Interviewer: The target is a HEPN domain-containing protein from a Saprospiraceae bacterium, possibly just one domain of it. The site spans helices and neighbouring loops.

The target sequence: MVNQNVQQLLAEGSDLVHFAEQELTRANEDVVTFLACNNIKRAINNYLSAYIESNGLNTPHNPTPDNLLRMCQSLDKKFANLDFHALSCSHEKGANNFCLEVEHVQECLDLAYMTRNLVIDKIKI

The starting design, a 78-residue minibinder: NKTEEIKKIEKEIGKLFKELRATFANLKRLLKELKKVPAGSPEAKELKKKIKNAISKIEDLLIKINDKYLELARKRRQ

Predicted structure:
Amino acid sequence: MVNQNVQQLLAEGSDLVHFAEQELTRANEDVVTFLACNNIKRAINNYLSAYIESNGLNTPHNPTPDNLLRMCQSLDKKFANLDFHALSCSHEKGANNFCLEVEHVQECLDLAYMTRNLVIDKIKI
Amino acid sequence: NKTEEIKKIEKEIGKLFKELRATFANLKRLLKELKKVPAGSPEAKELKKKIKNAISKIEDLLIKINDKYLELARKRRQ
């Protein structure tokens, strides 16, 4: 049975993906890549957290895509098929690999779709 | 009054987006300028300060915008 918090995490993840999709429909010069990238990373966090909570576990402190993925991999080896290298760009202070390219954000969005599809497949039981 | 709450959230999001787009355009300009000056120069140091400030402002705006987006989606879903 899928509890209410798991359902909310999935719905909010899909809302965040939708907002990233809307931002990417703008002309390239108008796209705020930081916004789309942030929405995508939060969506991935939501999807992975939904899977973890569907297994009766608590998410780690200060969740990131990487630490959530490692936890999901410990629960199901299929999560090892997800490669999060596309999420390595940053808009934080001191970073030198800023998320400025629309094409890179599209790669991150595709990864969010893969993550969502895997999570939904694994929790529909 | 859900309609009024939704319109208020949409207006707040619009204001935040205008500020975000202006700050992001400024950040991209500053990054281009930084590439044109010698590393370690006084000009580079000043540009790095402006870049750090712009990034901090963008981070604050992203948090506010994302929270408003989720609030809007929840209101529409009711």

What are the comparisons based on?

Designer: Both the structures and the changes in binding are computed, not measured. Each mutant is built on and compared with the best design so far, the working design.

Interviewer: Would R77A, in the binder's second helix, bind better or worse than the starting design?

Designer: Worse, by prediction, so R77 stays. Neither version can be placed reliably on the target, so contacts offer no explanation.

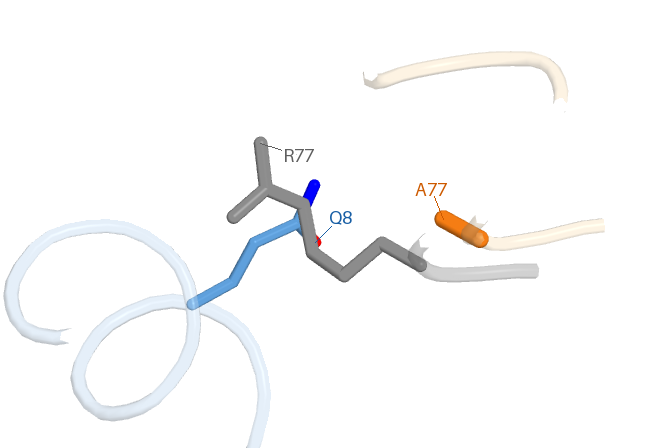
R77A near target Q8, with the old binder laid onto the new pose, the old side chain gray, the new one orange and target residues blue. These views use one predicted model apiece and draw its polar contacts as dashes; a bond that most other predictions lack is treated as absent in the text.

Interviewer: Summarise what K52D, in the same helix, does to binding.

Designer: Predicted binding is greatly enhanced, and this becomes the working design. The binder now adopts a well-defined position, with D52 against target K93. Plausibly, an attraction replaces the repulsion between two lysines.

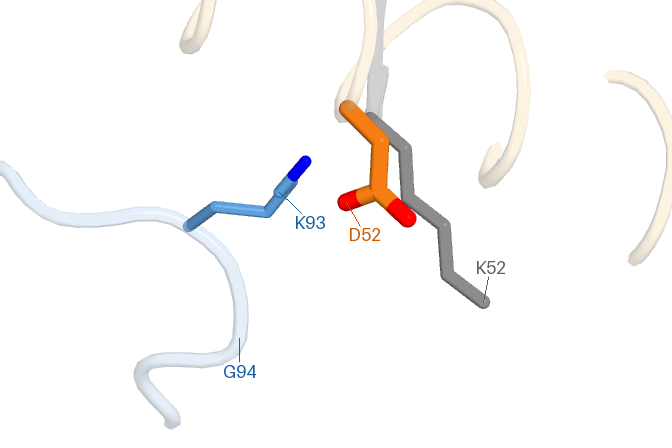
K52D with target K93 and G94.

Interviewer: Evaluate the effect of I55K/L70T on affinity.

Designer: Computed affinity decreases, so both are dropped. Binder I55 lies against target E92, K93 and F98, whereas lysine keeps only F98. Binder L70 rests on target E12 and L16, while threonine instead hydrogen-bonds to target R42. The binder also shifts. Lost hydrophobic packing is a likely cause, but neither mutation can be singled out.

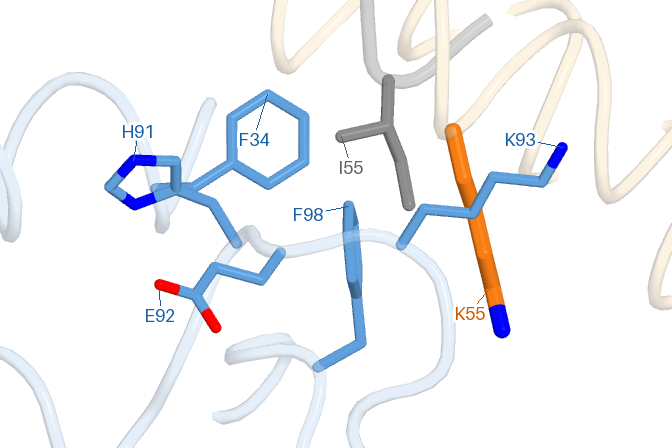
I55K with target F34, H91, E92, K93 and F98.

Interviewer: Were the binder to carry N66Q, how would it fare?

Designer: Likely on par with the working design, which stays unchanged. The longer glutamine keeps the hydrogen bond to target N39, adds one to R42 and touches L16, yet these additions bring no predicted gain.

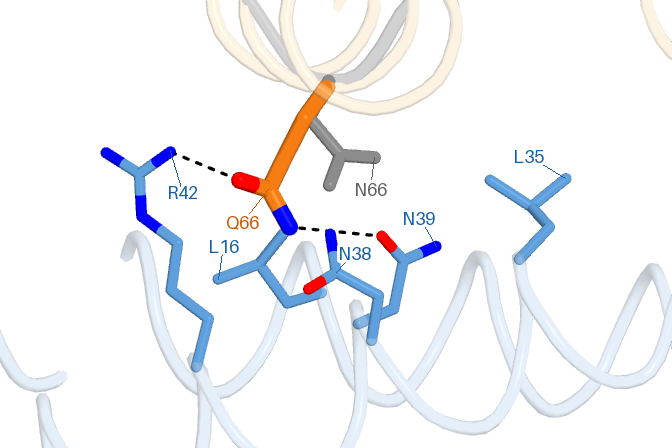
N66Q with target L16, N38, N39 and R42.

Interviewer: Would F24Y/K32R, in the first helix, bind better or worse?

Designer: Far worse in the prediction, and it is set aside. Binder F24 nestles among target V32, F34 and L100, while binder K32 has no lasting partner. The mutant has no reliable placement. That casts suspicion on position 24, though the pair cannot settle it.

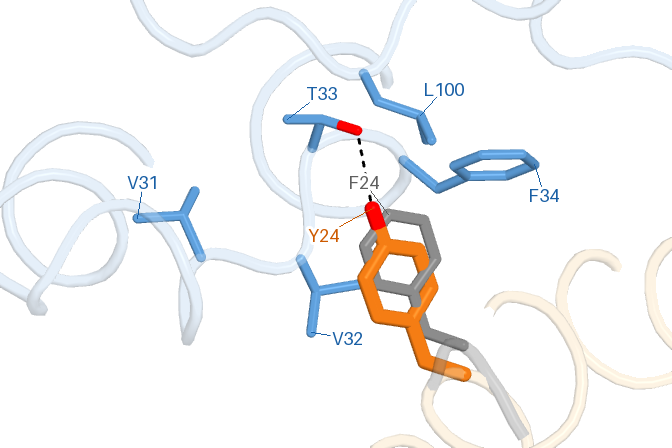
F24Y from the double mutant, with target V32, T33, F34 and L100.

Interviewer: What is the consequence of F24Y alone?

Designer: Sharply reduced binding in the model, so this mutation is damaging by itself and F24 stays. Tyrosine keeps the same hydrophobic neighbours and even hydrogen-bonds to target T33, but binder L31 loses target L100, and binder S56 loses its hydrogen bond to target K93. Accommodating a hydroxyl in this greasy patch may cost more than the new bond repays.

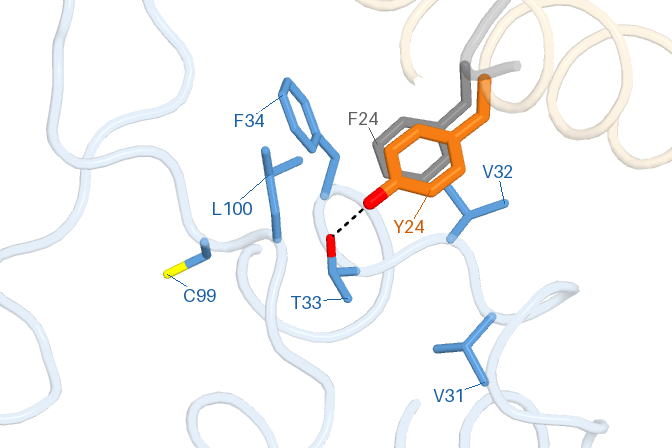
F24Y alone, with target V32, T33, F34 and L100.

Interviewer: How does D52Q affect affinity?

Designer: Predicted affinity falls steeply, so D52 remains. Aspartate sits against target K93, but with glutamine the binder has no dependable position. Since both lysine and neutral glutamine do poorly here, the negative charge itself seems to matter.

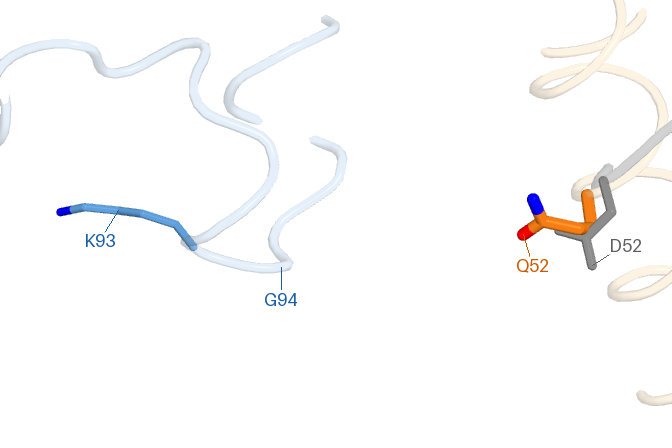
D52Q with target K93 and G94.

Interviewer: How would a binder carrying L20D/L31N fare?

Designer: It is expected to do far worse, and both leucines stay. Binder L20 covers target V32 and L35, and binder L31 covers target F98 and L100. The mutant no longer docks convincingly, probably because polar groups suit these nonpolar surfaces poorly, though each mutation's share is unknown.

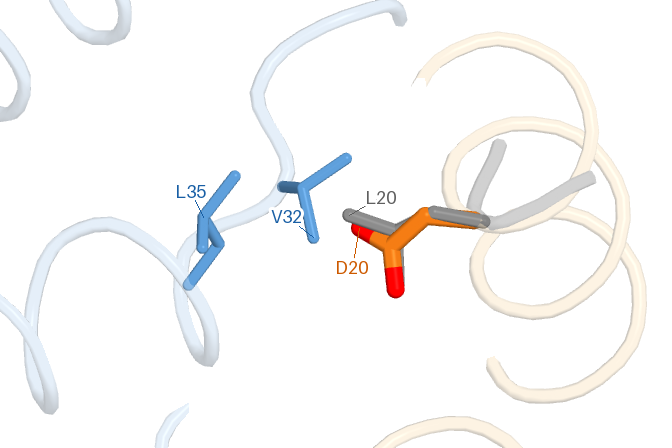
L20D with target V32 and L35.

Interviewer: Would K28E bind better or worse?

Designer: Neither; it is predicted to be about the same, and K28 stays. Lysine hydrogen-bonds to the backbone of target E29, while glutamate lands near the similarly charged target D30. The binder shifts and its F17 gains target V31 and V32, which may compensate.

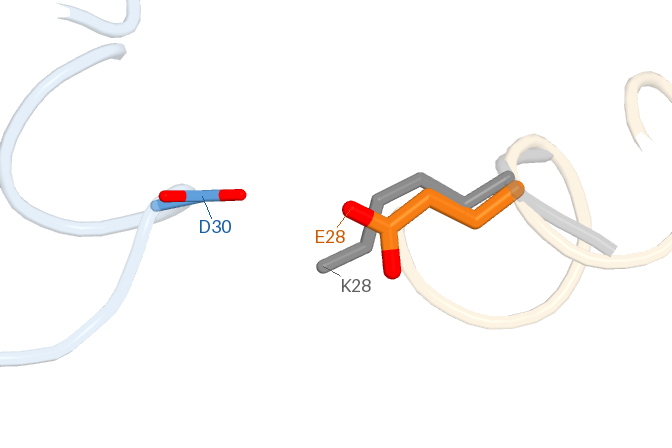
K28E near target D30, with the old binder laid onto the new pose.

Interviewer: Summarise the consequence of L27F.

Designer: Enhanced binding is predicted, and F27 joins the working design. Leucine touches only target F34, whereas phenylalanine reaches both F34 and F98. Bridging those aromatic rings plausibly outweighs losses elsewhere, including the contact of binder L31 with target L100.

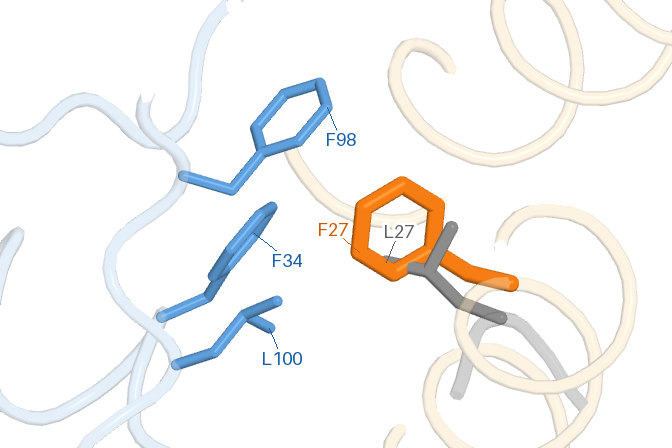
L27F with target F34, F98 and L100.

Interviewer: Evaluate S56D/N66Q.

Designer: Modelled affinity increases, and both are carried forward. At binder position 56, a hydrogen bond to target K93 becomes a salt bridge. Q66 adds contact with target L16 and a hydrogen bond to R42. Because N66Q alone makes little difference in an earlier working design, the aspartate is the likelier contributor.

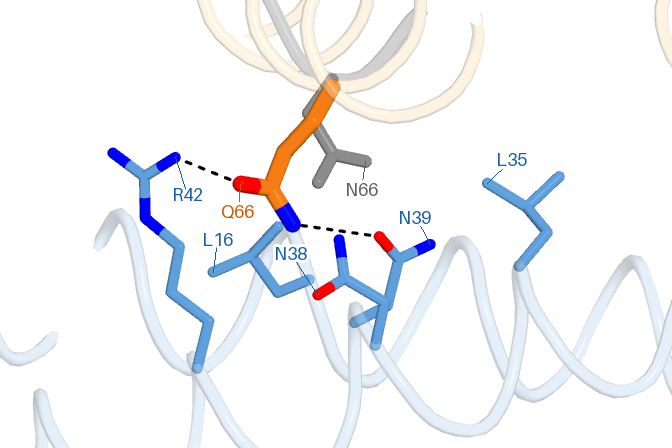
N66Q from the double mutant, with target L16, N38, N39 and R42.

Interviewer: Were the binder to carry D67E, how would it do?

Designer: Likely better, and the working design takes it. The contacts do not explain why: aspartate only grazes target R42, and glutamate has no consistent partner. Elsewhere, binder K28 comes to rest on target L100.

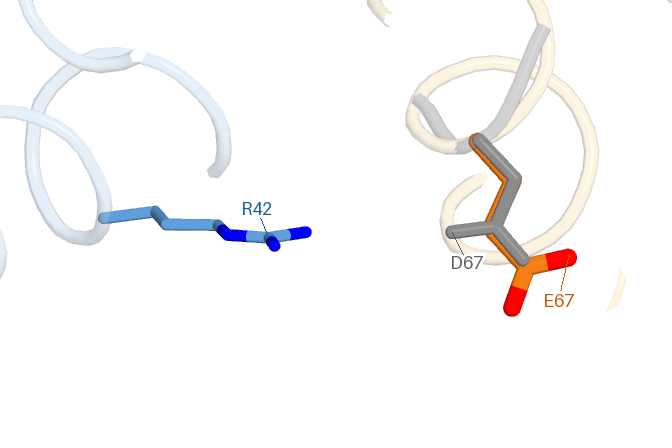
D67E with target R42.

Interviewer: Would the reversal Q66N bind better or worse?

Designer: About the same, by prediction, so Q66 stays. Asparagine keeps the hydrogen bond to target N39 but gives up L16 and R42. Either amide seems to serve, which supports S56D as the source of the earlier pair's gain.

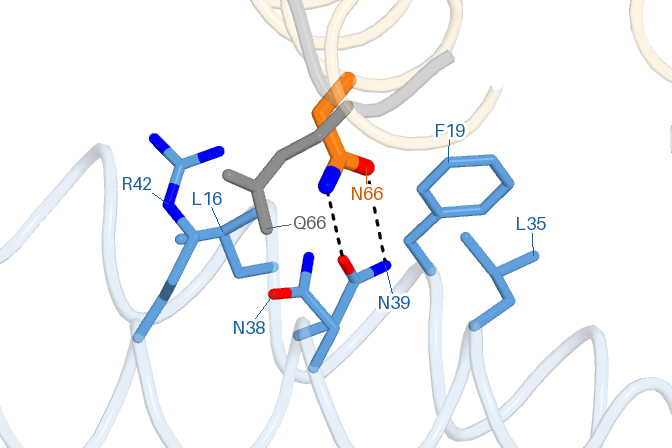
Q66N with target L16, F19, N39 and R42.

Interviewer: What does L70I mean for binding?

Designer: Greatly reduced binding is computed, and L70 is retained. Both isomers touch target E12 and L16, so the local contacts do not explain it. Farther away, binder R21 loses its salt bridge to target D30, and binder F24 loses target L100. Branching next to the backbone, shared with the threonine tried earlier, might alter how the helix sits.

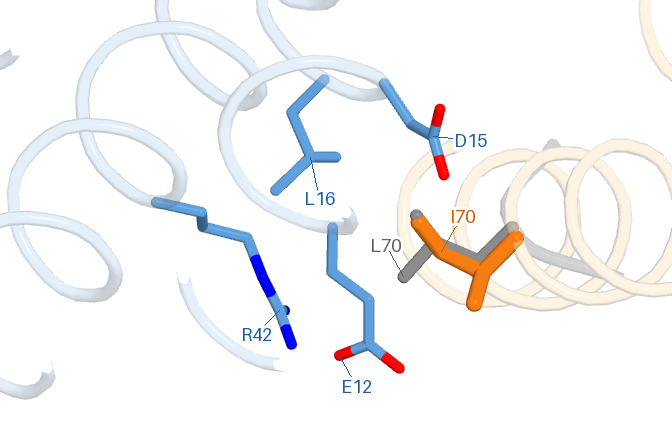
L70I with target E12, D15, L16 and R42.

Interviewer: Evaluate K28E in the present working design.

Designer: Predicted affinity drops sharply, so lysine stays. K28 now leans on target L100, while glutamate finds no stable contact. Despite some new contacts elsewhere, binder L20 loses target V32 and L35, and binder R21 loses its salt bridge to target D30. A mutation tolerated in one background can be costly in another.

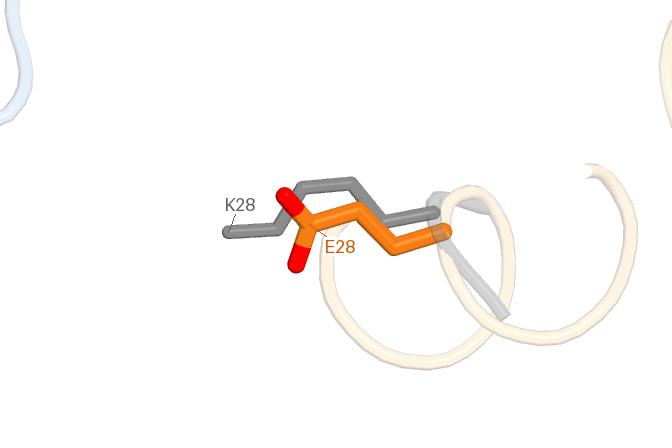
K28E with the old binder laid onto the new pose and no target residue close enough to draw.

Interviewer: How would the binder fare with L62I/A73Q?

Designer: Likely better, and both are kept. I62 holds on to target F34, L35 and N38 but leaves H91, while Q73 touches target D15, as alanine does. Among other rearrangements, binder F17 and I65 gain target F19, and binder K28 regains its bond to the backbone of target E29. Better packing around F19 may help, but neither mutation earns the credit alone.

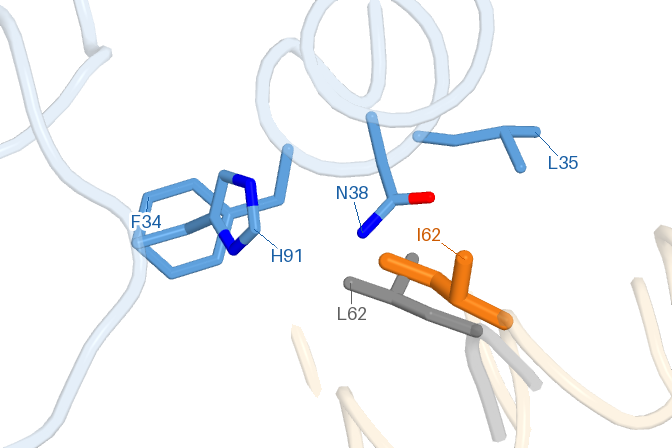
L62I with target F34, L35, N38 and H91.

Interviewer: Which design is best overall?

Designer: That one, carrying L27F/K52D/S56D/L62I/N66Q/D67E/A73Q. It is predicted to bind far better than the start, with a confidently modelled interface.

Its sequence: NKTEEIKKIEKEIGKLFKELRATFANFKRLLKELKKVPAGSPEAKELKKKIDNAIDKIEDLIIKIQEKYLELQRKRRQ

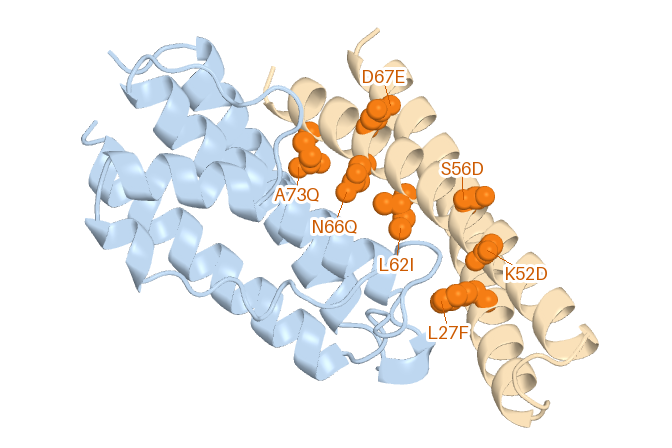
The whole final complex, with the target pale blue, the binder pale orange and side chains that differ from the start as orange spheres.

Interviewer: What does this target want from a binder?

Designer: The predictions favor a hydrophobic centre with matched charges around it. On the binder's first helix, F17, L20, F24, F27 and L31 cover target F19, V32, F34, L35, F98 and L100, with an aromatic ring preferred over leucine at 27. The second helix extends that surface through I55, I58, I62, I65, Y69 and L70.

They also favor acids at binder positions 52 and 56, facing target K93. At the other end of that helix, binder R74 and R77 form salt bridges with target E12 and D15. On the first helix, binder R21 pairs with target E23, and binder K28 bonds to the backbone of target E29. Either amide at binder position 66 reaches target N39, and glutamate is preferred at 67 for no evident reason.

The models argue against lysine or glutamine at 52, tyrosine at 24, isoleucine at 70 and, in the later background, glutamate at 28. Polar replacements on the hydrophobic face also fare poorly, though that evidence comes from paired mutations. An extra hydrogen bond alone is no assurance of better predicted binding.